Interviewer: The target is egg-white cystatin: ACGLPAPYLQKPNSTAPPGFPRVLDPHDPRVRTAARFGVYRYNNSSNDLFLFRESRITRALVQVVRGLKYMIHVEISRTVCDKRGHSNLDSCDFQKKKKLQQMLRCYFEVWTIPWLHQVHVPVSRC

The starting nanobody is: QVQLQESGGGLVQAGGSLRLSCAASGSIDSLDPMGWYRQAPGKQREFVAISVLGATFYAGSVKGRFTISRDNAKNTVYLQMNSLEPEDTAVYYCNVGAGITNYWGQGTQVTVSA

A model of the two together, with the target as the first chain:
């Protein structure tokens, strides 16, 4: 019988060698934090009337490359917060009216260098 | 909640060695990153060494002389400091990540005499 063994569908593994890309649980708080930087970049360049916020992270990898490079597939969704307002995204509920709802499937690469307090988002594709 | 207990500081002659320890306790599921920072009198706190996802990174001024290591079973991070110089005199702080929260130790004094 032909079939892929269970190990082929790997779970995140914290014992992988340094420098090798590792799968992270999409619910890992560090993944959400990295995805949020991608959202900030999207909102900064968007012409939308409302701010977007991460709504579902579907896949995340991290790689140690003189810092941490996160490679994140994430859905971002329109919120009720006006883009020109001064809003904390954590307090922004998603749009409830169908006419105002929009979700985008995005890919972000977020490179963090925590000891230098630097974050870069070299790739943002929605 | 995470509590940090630092130890191993003290007075040492130039060229000597010290080993700092920082033990984490409390509600601990996963600790990463774990690292060391230092602050000399009248200066800003600066990065020394960090362990993150199985990799280590060092400030240029300590590379080759200091080694960070961790014992995951004890939730403890160490800083082995060799070939100490008077410029290494500072209060050393450990910093430990637990989920989205970072915790700082109270600091341990390292004094390197000429």
């Amino acid at each position: 019988a032909c079939g892929l063994p269970a190990p082929y569908l790997q779970k995140p593994n914290s014992t992988a060698p340094p420098g090798f890309p590792r799968v992270l649980d999409p619910h890992d708080p560090r993944v959400r934090t990295a995805a949020r930087f991608g959202v900030y970049r999207y909102n900064n360049s968007s012409n939308d009337l409302f701010l977007f916020r991460e709504s579902r992270i579907t896949r995340a990898l991290v790689q140690v490359v003189r810092g941490l490079k996160y490679m994140i597939h994430v859905e971002i969704s329109r919120t009720v917060c006006d883009k020109r307002g001064h809003s904390n995204l954590d307090s922004c509920d998603f749009q409830k009216k169908k006419k105002l709802q929009q979700m985008l499937r995005c890919y972000f690469e977020v490179w963090t260098i925590p000891w230098l307090h630097q974050v870069h988002v070299p790739v943002s594709r929605c | 909640q995470v509590q940090l207990q630092e130890s191993g500081g003290g007075l040492v002659q130039a060229g000597g060695s010290l080993r700092l320890s920082c033990a984490a306790s409390g509600s601990i599921d996963s600790l990463d990153p774990m690292g060391w920072y230092r602050q000399a009198p009248g200066k800003q706190r600066e990065f020394v060494a960090i362990s993150v996802l199985g990799a280590t990174f060092y400030a240029g001024s300590v590379k080759g002389r200091f080694t960070i290591s961790r014992d995951n079973a004890k939730n403890t991070v160490y800083l082995q400091m060799n070939s100490l110089e008077p410029e290494d005199t500072a209060v050393y702080y450990c910093n430990v990540g637990a989920g989205i929260t970072n915790y700082w130790g109270q600091g341990t004094q390292v004094t390197v005499s000429a």

Designer: Nothing here is measured in a lab; every structure and every effect on binding is a computer prediction.

Interviewer: Numbering sequentially along each chain, what do the binder mutations Asp32Phe in CDR1 and Leu53Ile in CDR2 do together?

Designer: They are predicted to impair binding. Neither the start nor this variant has a reliable placement on the target, so contacts offer no explanation. The start remains the baseline.

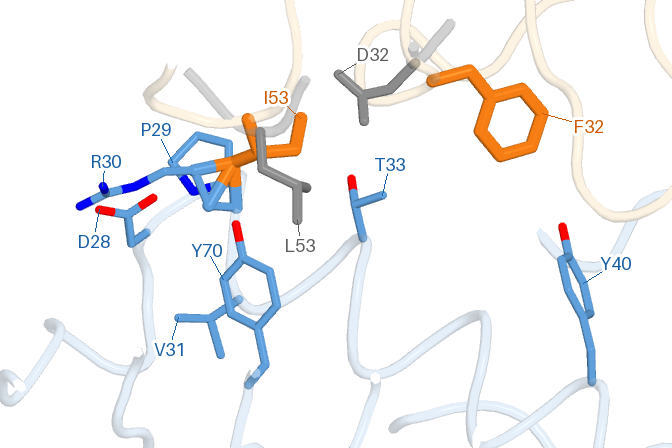
Asp32Phe and Leu53Ile near target Asp28, Pro29 and Arg30, with the old binder overlaid on the new pose; old side chains are gray, new ones orange and target residues blue. The close-ups each come from a single predicted structure, whose polar contacts are dashed; the description keeps to bonds found in a majority of the models.

Interviewer: What about Ala55Leu, in CDR2?

Designer: Predicted affinity decreases, so the mutation is dropped. The pose is still too uncertain to say what the larger side chain meets.

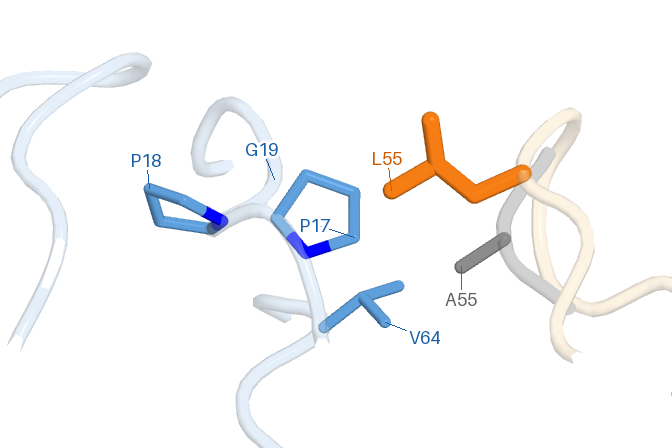
Ala55Leu with target Pro17, Pro18, Gly19 and Val64.

Interviewer: And Leu53Arg?

Designer: It is predicted to bind worse, and Leu53 stays. A hydrophobic side chain becomes a positive one, but without a dependable pose no contact can be blamed.

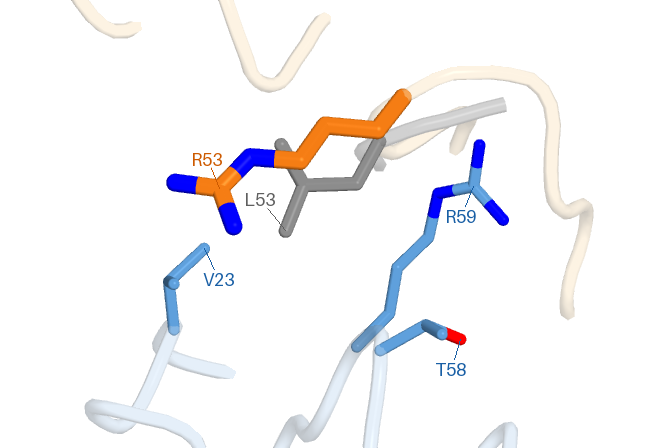
Leu53Arg with target Val23, Thr58 and Arg59, the old binder overlaid on the new pose.

Interviewer: How does Pro33Ile, in CDR1, fare?

Designer: It is predicted to improve binding greatly and becomes the baseline. The binder now settles into a defined pose, with Ile33 against Pro114 and Trp115 in a target loop. Isoleucine's branched hydrocarbon suits those rings, and removing proline may also free the backbone to fit them.

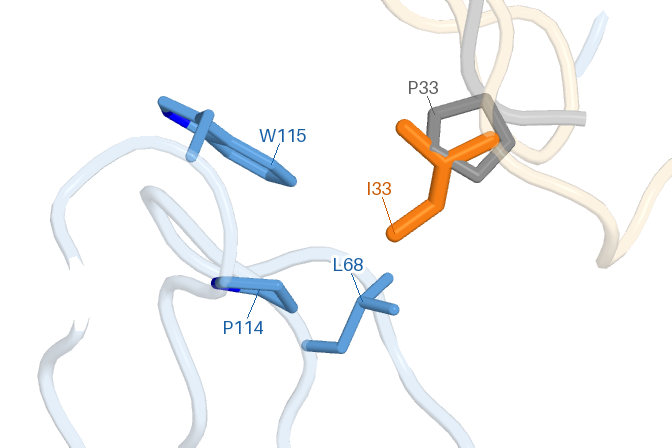
Pro33Ile with target Leu68, Pro114 and Trp115.

Interviewer: Next door, what happens with Asp32Tyr?

Designer: Predicted affinity falls. Asp32 forms a salt bridge with Arg30 on a target helix, whereas tyrosine only rests against that arginine. The pose shifts, bringing binder Asp29 near the like charge of target Asp28. Despite some new contacts, binder Ile33 and Val52 lose target Trp115, and binder Phe47 loses target Leu116. The charge pair probably holds the loop in position, and Asp32 is retained.

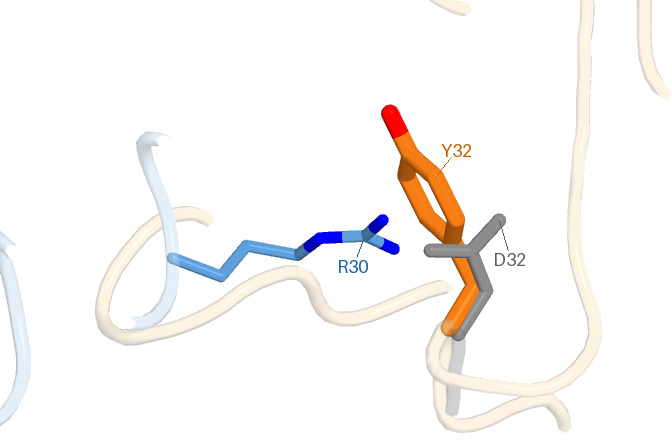
Asp32Tyr with target Arg30.

Interviewer: What does Ile50Val do in CDR2?

Designer: This variant is predicted to bind better, so Val50 joins the baseline. Both side chains touch target Trp115, but valine is one carbon shorter. Binder Leu31 gains contact with Val62 on a target strand, while Phe47 gives up target Leu116. Perhaps the smaller residue lets the surfaces settle together more comfortably.

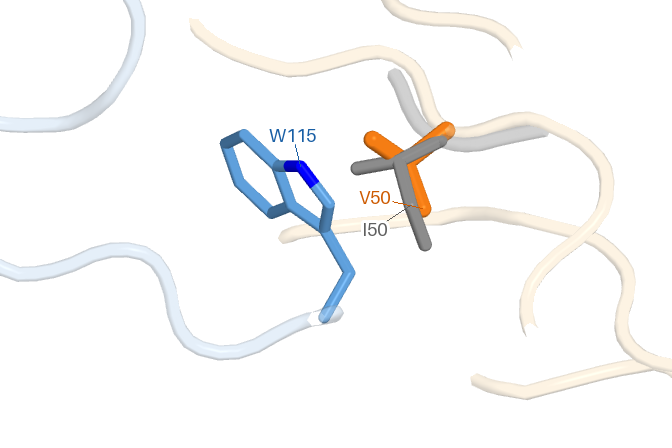
Ile50Val with target Trp115.

Interviewer: And Ser30Pro, in the binder's CDR1?

Designer: Predicted binding is essentially unchanged, and the baseline stands. Serine hydrogen-bonds to Arg22 in a target loop, while proline makes no lasting contact. That hydrogen bond may be worth little, or proline's rigidity may offset its loss.

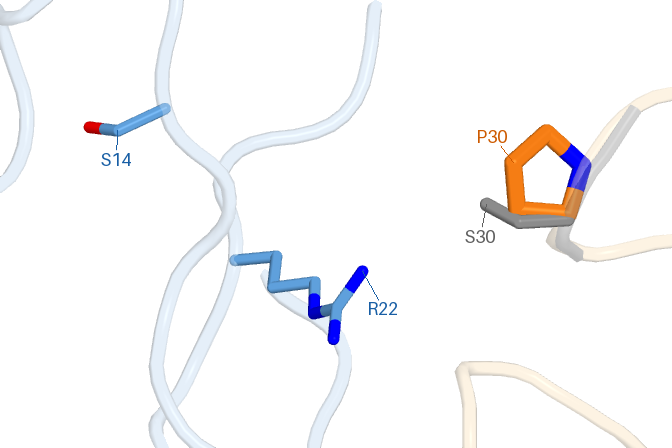
Ser30Pro with target Ser14 and Arg22.

Interviewer: This round pairs Asp32Phe with Phe57Trp in CDR2. What follows?

Designer: Predicted affinity drops sharply, and neither is kept. Phe32 replaces the salt bridge to target Arg30 with simple packing. Phe57 lies against target Val64, Arg66 and Trp115; the bulkier tryptophan keeps the first two and adds Ala16 and Val65, but loses Trp115. As the pose moves, a few contacts form, but binder Val52 also leaves Trp115, and Leu31 and Leu53 leave target Val62. Either mutation could be responsible, though the lost salt bridge echoes Asp32Tyr.

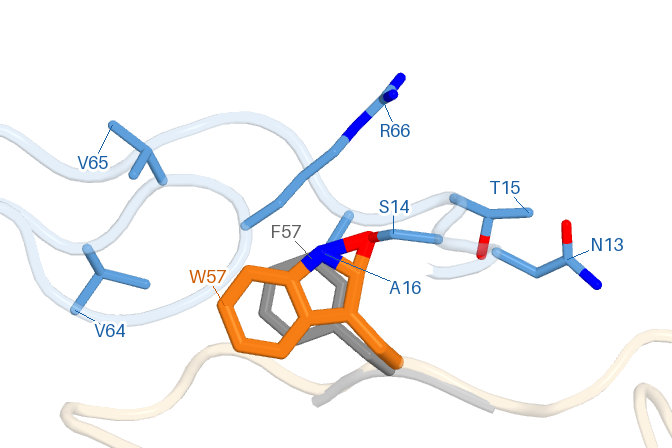
Phe57Trp with target Ala16, Val64, Val65 and Arg66, the old binder overlaid on the new pose.

Interviewer: What about Asp29Gln with Leu31Ala, both in CDR1?

Designer: The pair is predicted to impair binding and is set aside. Asp29's salt bridge to target Arg30 becomes a hydrogen bond from neutral glutamine. Leu31 touches target Leu24, Arg30 and Val62, whereas alanine offers only a backbone hydrogen bond to Arg30. The pose shifts too. Charge and hydrophobic bulk disappear together, so their costs cannot be separated.

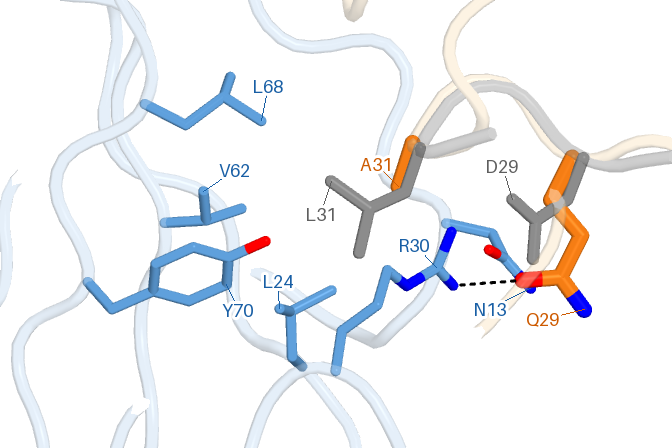
Asp29Gln and Leu31Ala with target Leu24, Arg30 and Val62.

Interviewer: How does Ile33Met compare?

Designer: It is predicted to bind worse, so isoleucine stays. Methionine still reaches target Pro114 and Trp115, but binder Leu31 loses target Val62. Being hydrophobic seems insufficient here; isoleucine's stiffer, branched shape may position the loop better.

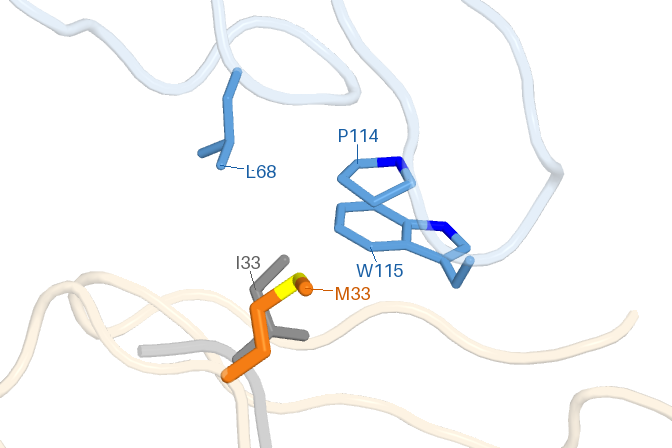
Ile33Met with target Leu68, Pro114 and Trp115.

Interviewer: What comes of Ser30Asp together with Leu53Gly?

Designer: Predicted affinity increases, and both enter the baseline. Binder Asp30 forms a salt bridge with target Arg22, where serine had a hydrogen bond. Gly53 gives up leucine's packing against target Arg22, Val62 and Val64, and instead hydrogen-bonds to Arg22 through its backbone. Binder Leu31 moves its side-chain contact from target Arg30 to Arg22, and Ala55 leaves target Val64. The binder appears to close around Arg22, but neither mutation can take the credit alone.

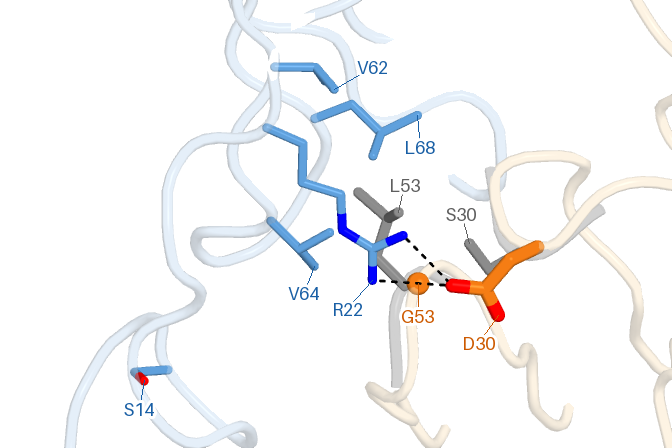
Ser30Asp and Leu53Gly with target Arg22, Val62 and Val64.

Interviewer: And Gly53Val?

Designer: That is predicted to impair binding, so glycine remains. Valine touches target Val64, but the backbone hydrogen bond to Arg22 goes. The pose shifts, and binder Leu31 returns from target Arg22 to Arg30. With Asp30 present, glycine's small size or flexibility seems more useful than an extra hydrophobic contact.

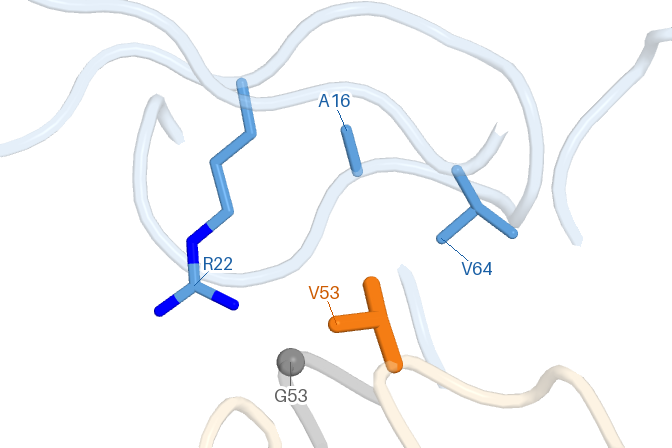
Gly53Val with target Ala16, Arg22 and Val64.

Interviewer: What does Asp29Trp do?

Designer: Predicted affinity decreases, and the baseline holds. Tryptophan leans on target Arg30 but cannot replace the salt bridge. The binder shifts, with Leu31 losing target Val62 and Val52 losing target Leu68. Both the missing charge and the added bulk could contribute.

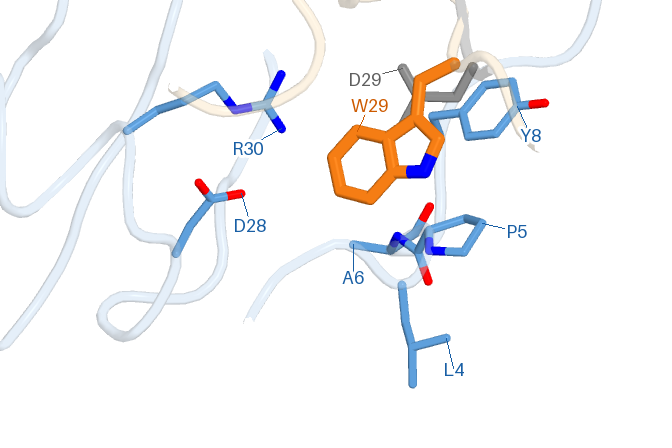
Asp29Trp with target Tyr8, Asp28 and Arg30, the old binder overlaid on the new pose.

Interviewer: And Asp29Asn at the same position?

Designer: It too is predicted to bind worse, so Asp29 stays. Asparagine is nearly aspartate's size but neutral, and it holds no stable contact in place of the Arg30 salt bridge. Binder Val52 again loses target Leu68. This points to the negative charge itself, which glutamine and tryptophan also lack.

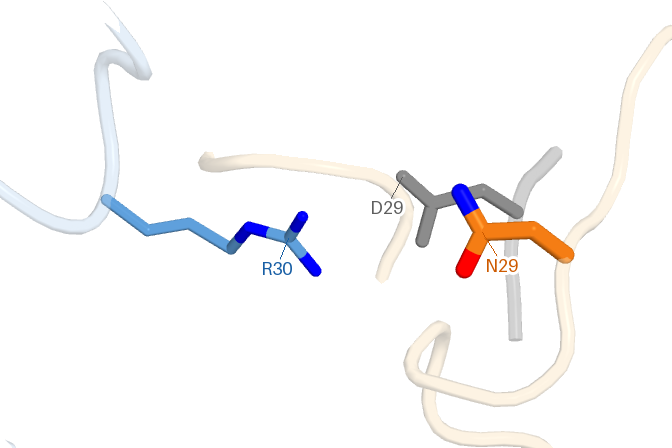
Asp29Asn with target Arg30.

Interviewer: How about Thr56Arg, in CDR2?

Designer: Predicted affinity stays about level, and the mutation is not adopted. Neither side chain makes a consistent contact with the target, which probably explains why such a different residue is tolerated.

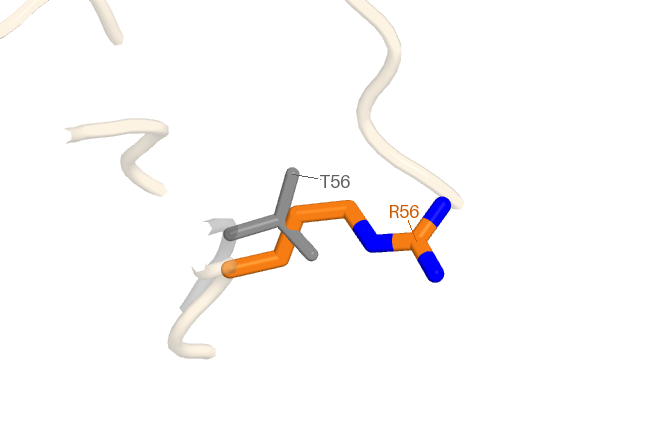
Thr56Arg, with no target residue near enough to be drawn.

Interviewer: What happens with Ile33Arg?

Designer: It is predicted to impair binding severely and is discarded. In the baseline, Ile33 nestles against target Leu68, Pro114 and Trp115; with arginine, the binder no longer has a reliable pose. A long, charged side chain is presumably a poor fit for that hydrophobic patch.

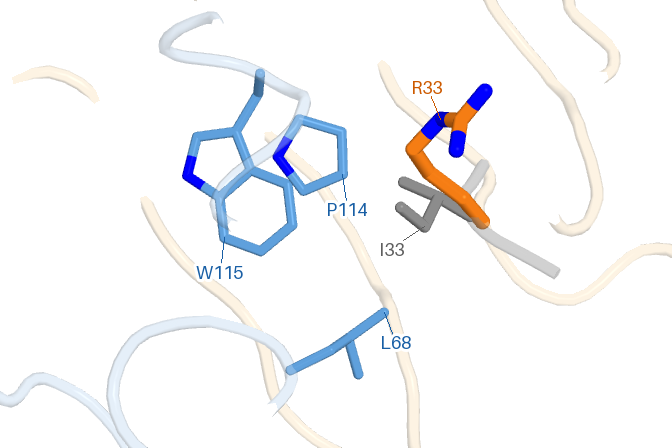
Ile33Arg with target Leu68, Pro114 and Trp115, the variant overlaid on the earlier design's pose.

Interviewer: Which design comes out best overall?

Designer: The one carrying Ser30Asp, Pro33Ile, Ile50Val and Leu53Gly. It is predicted to bind far better than the start, with a confidently modelled interface.

Its sequence is: QVQLQESGGGLVQAGGSLRLSCAASGSIDDLDIMGWYRQAPGKQREFVAVSVGGATFYAGSVKGRFTISRDNAKNTVYLQMNSLEPEDTAVYYCNVGAGITNYWGQGTQVTVSA

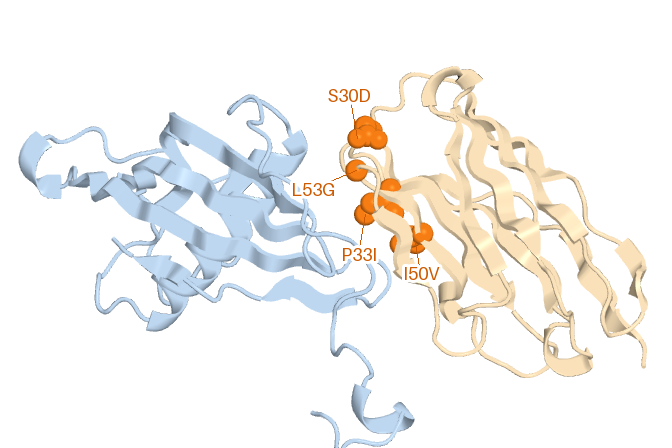
The whole final complex, with the target pale blue, the binder pale orange and side chains that differ from the start as orange spheres.

Interviewer: So what does this target want from a binder?

Designer: The predictions favor a close hydrophobic fit around target Trp115. Binder Ile33 covers Leu68, Pro114 and Trp115, and does better there than proline, methionine or arginine. Val50, Val52, Phe57 and framework Phe47 also meet Trp115, with valine preferred over isoleucine at 50.

They also favor negative charges facing the target's arginines: binder Asp29 and Asp32 for Arg30, and binder Asp30 for Arg22, although Asp30 appears only together with Gly53. Glycine at 53 lets the backbone reach Arg22. Binder Leu31 adds packing against target Arg22 and Val62, and Ile100 in CDR3 against target Pro29 and Arg30, though neither is tested alone.

The things to avoid, on these predictions, are neutral replacements at binder position 29, aromatic rings at 32, a charged or more flexible side chain at 33, and added bulk at 53.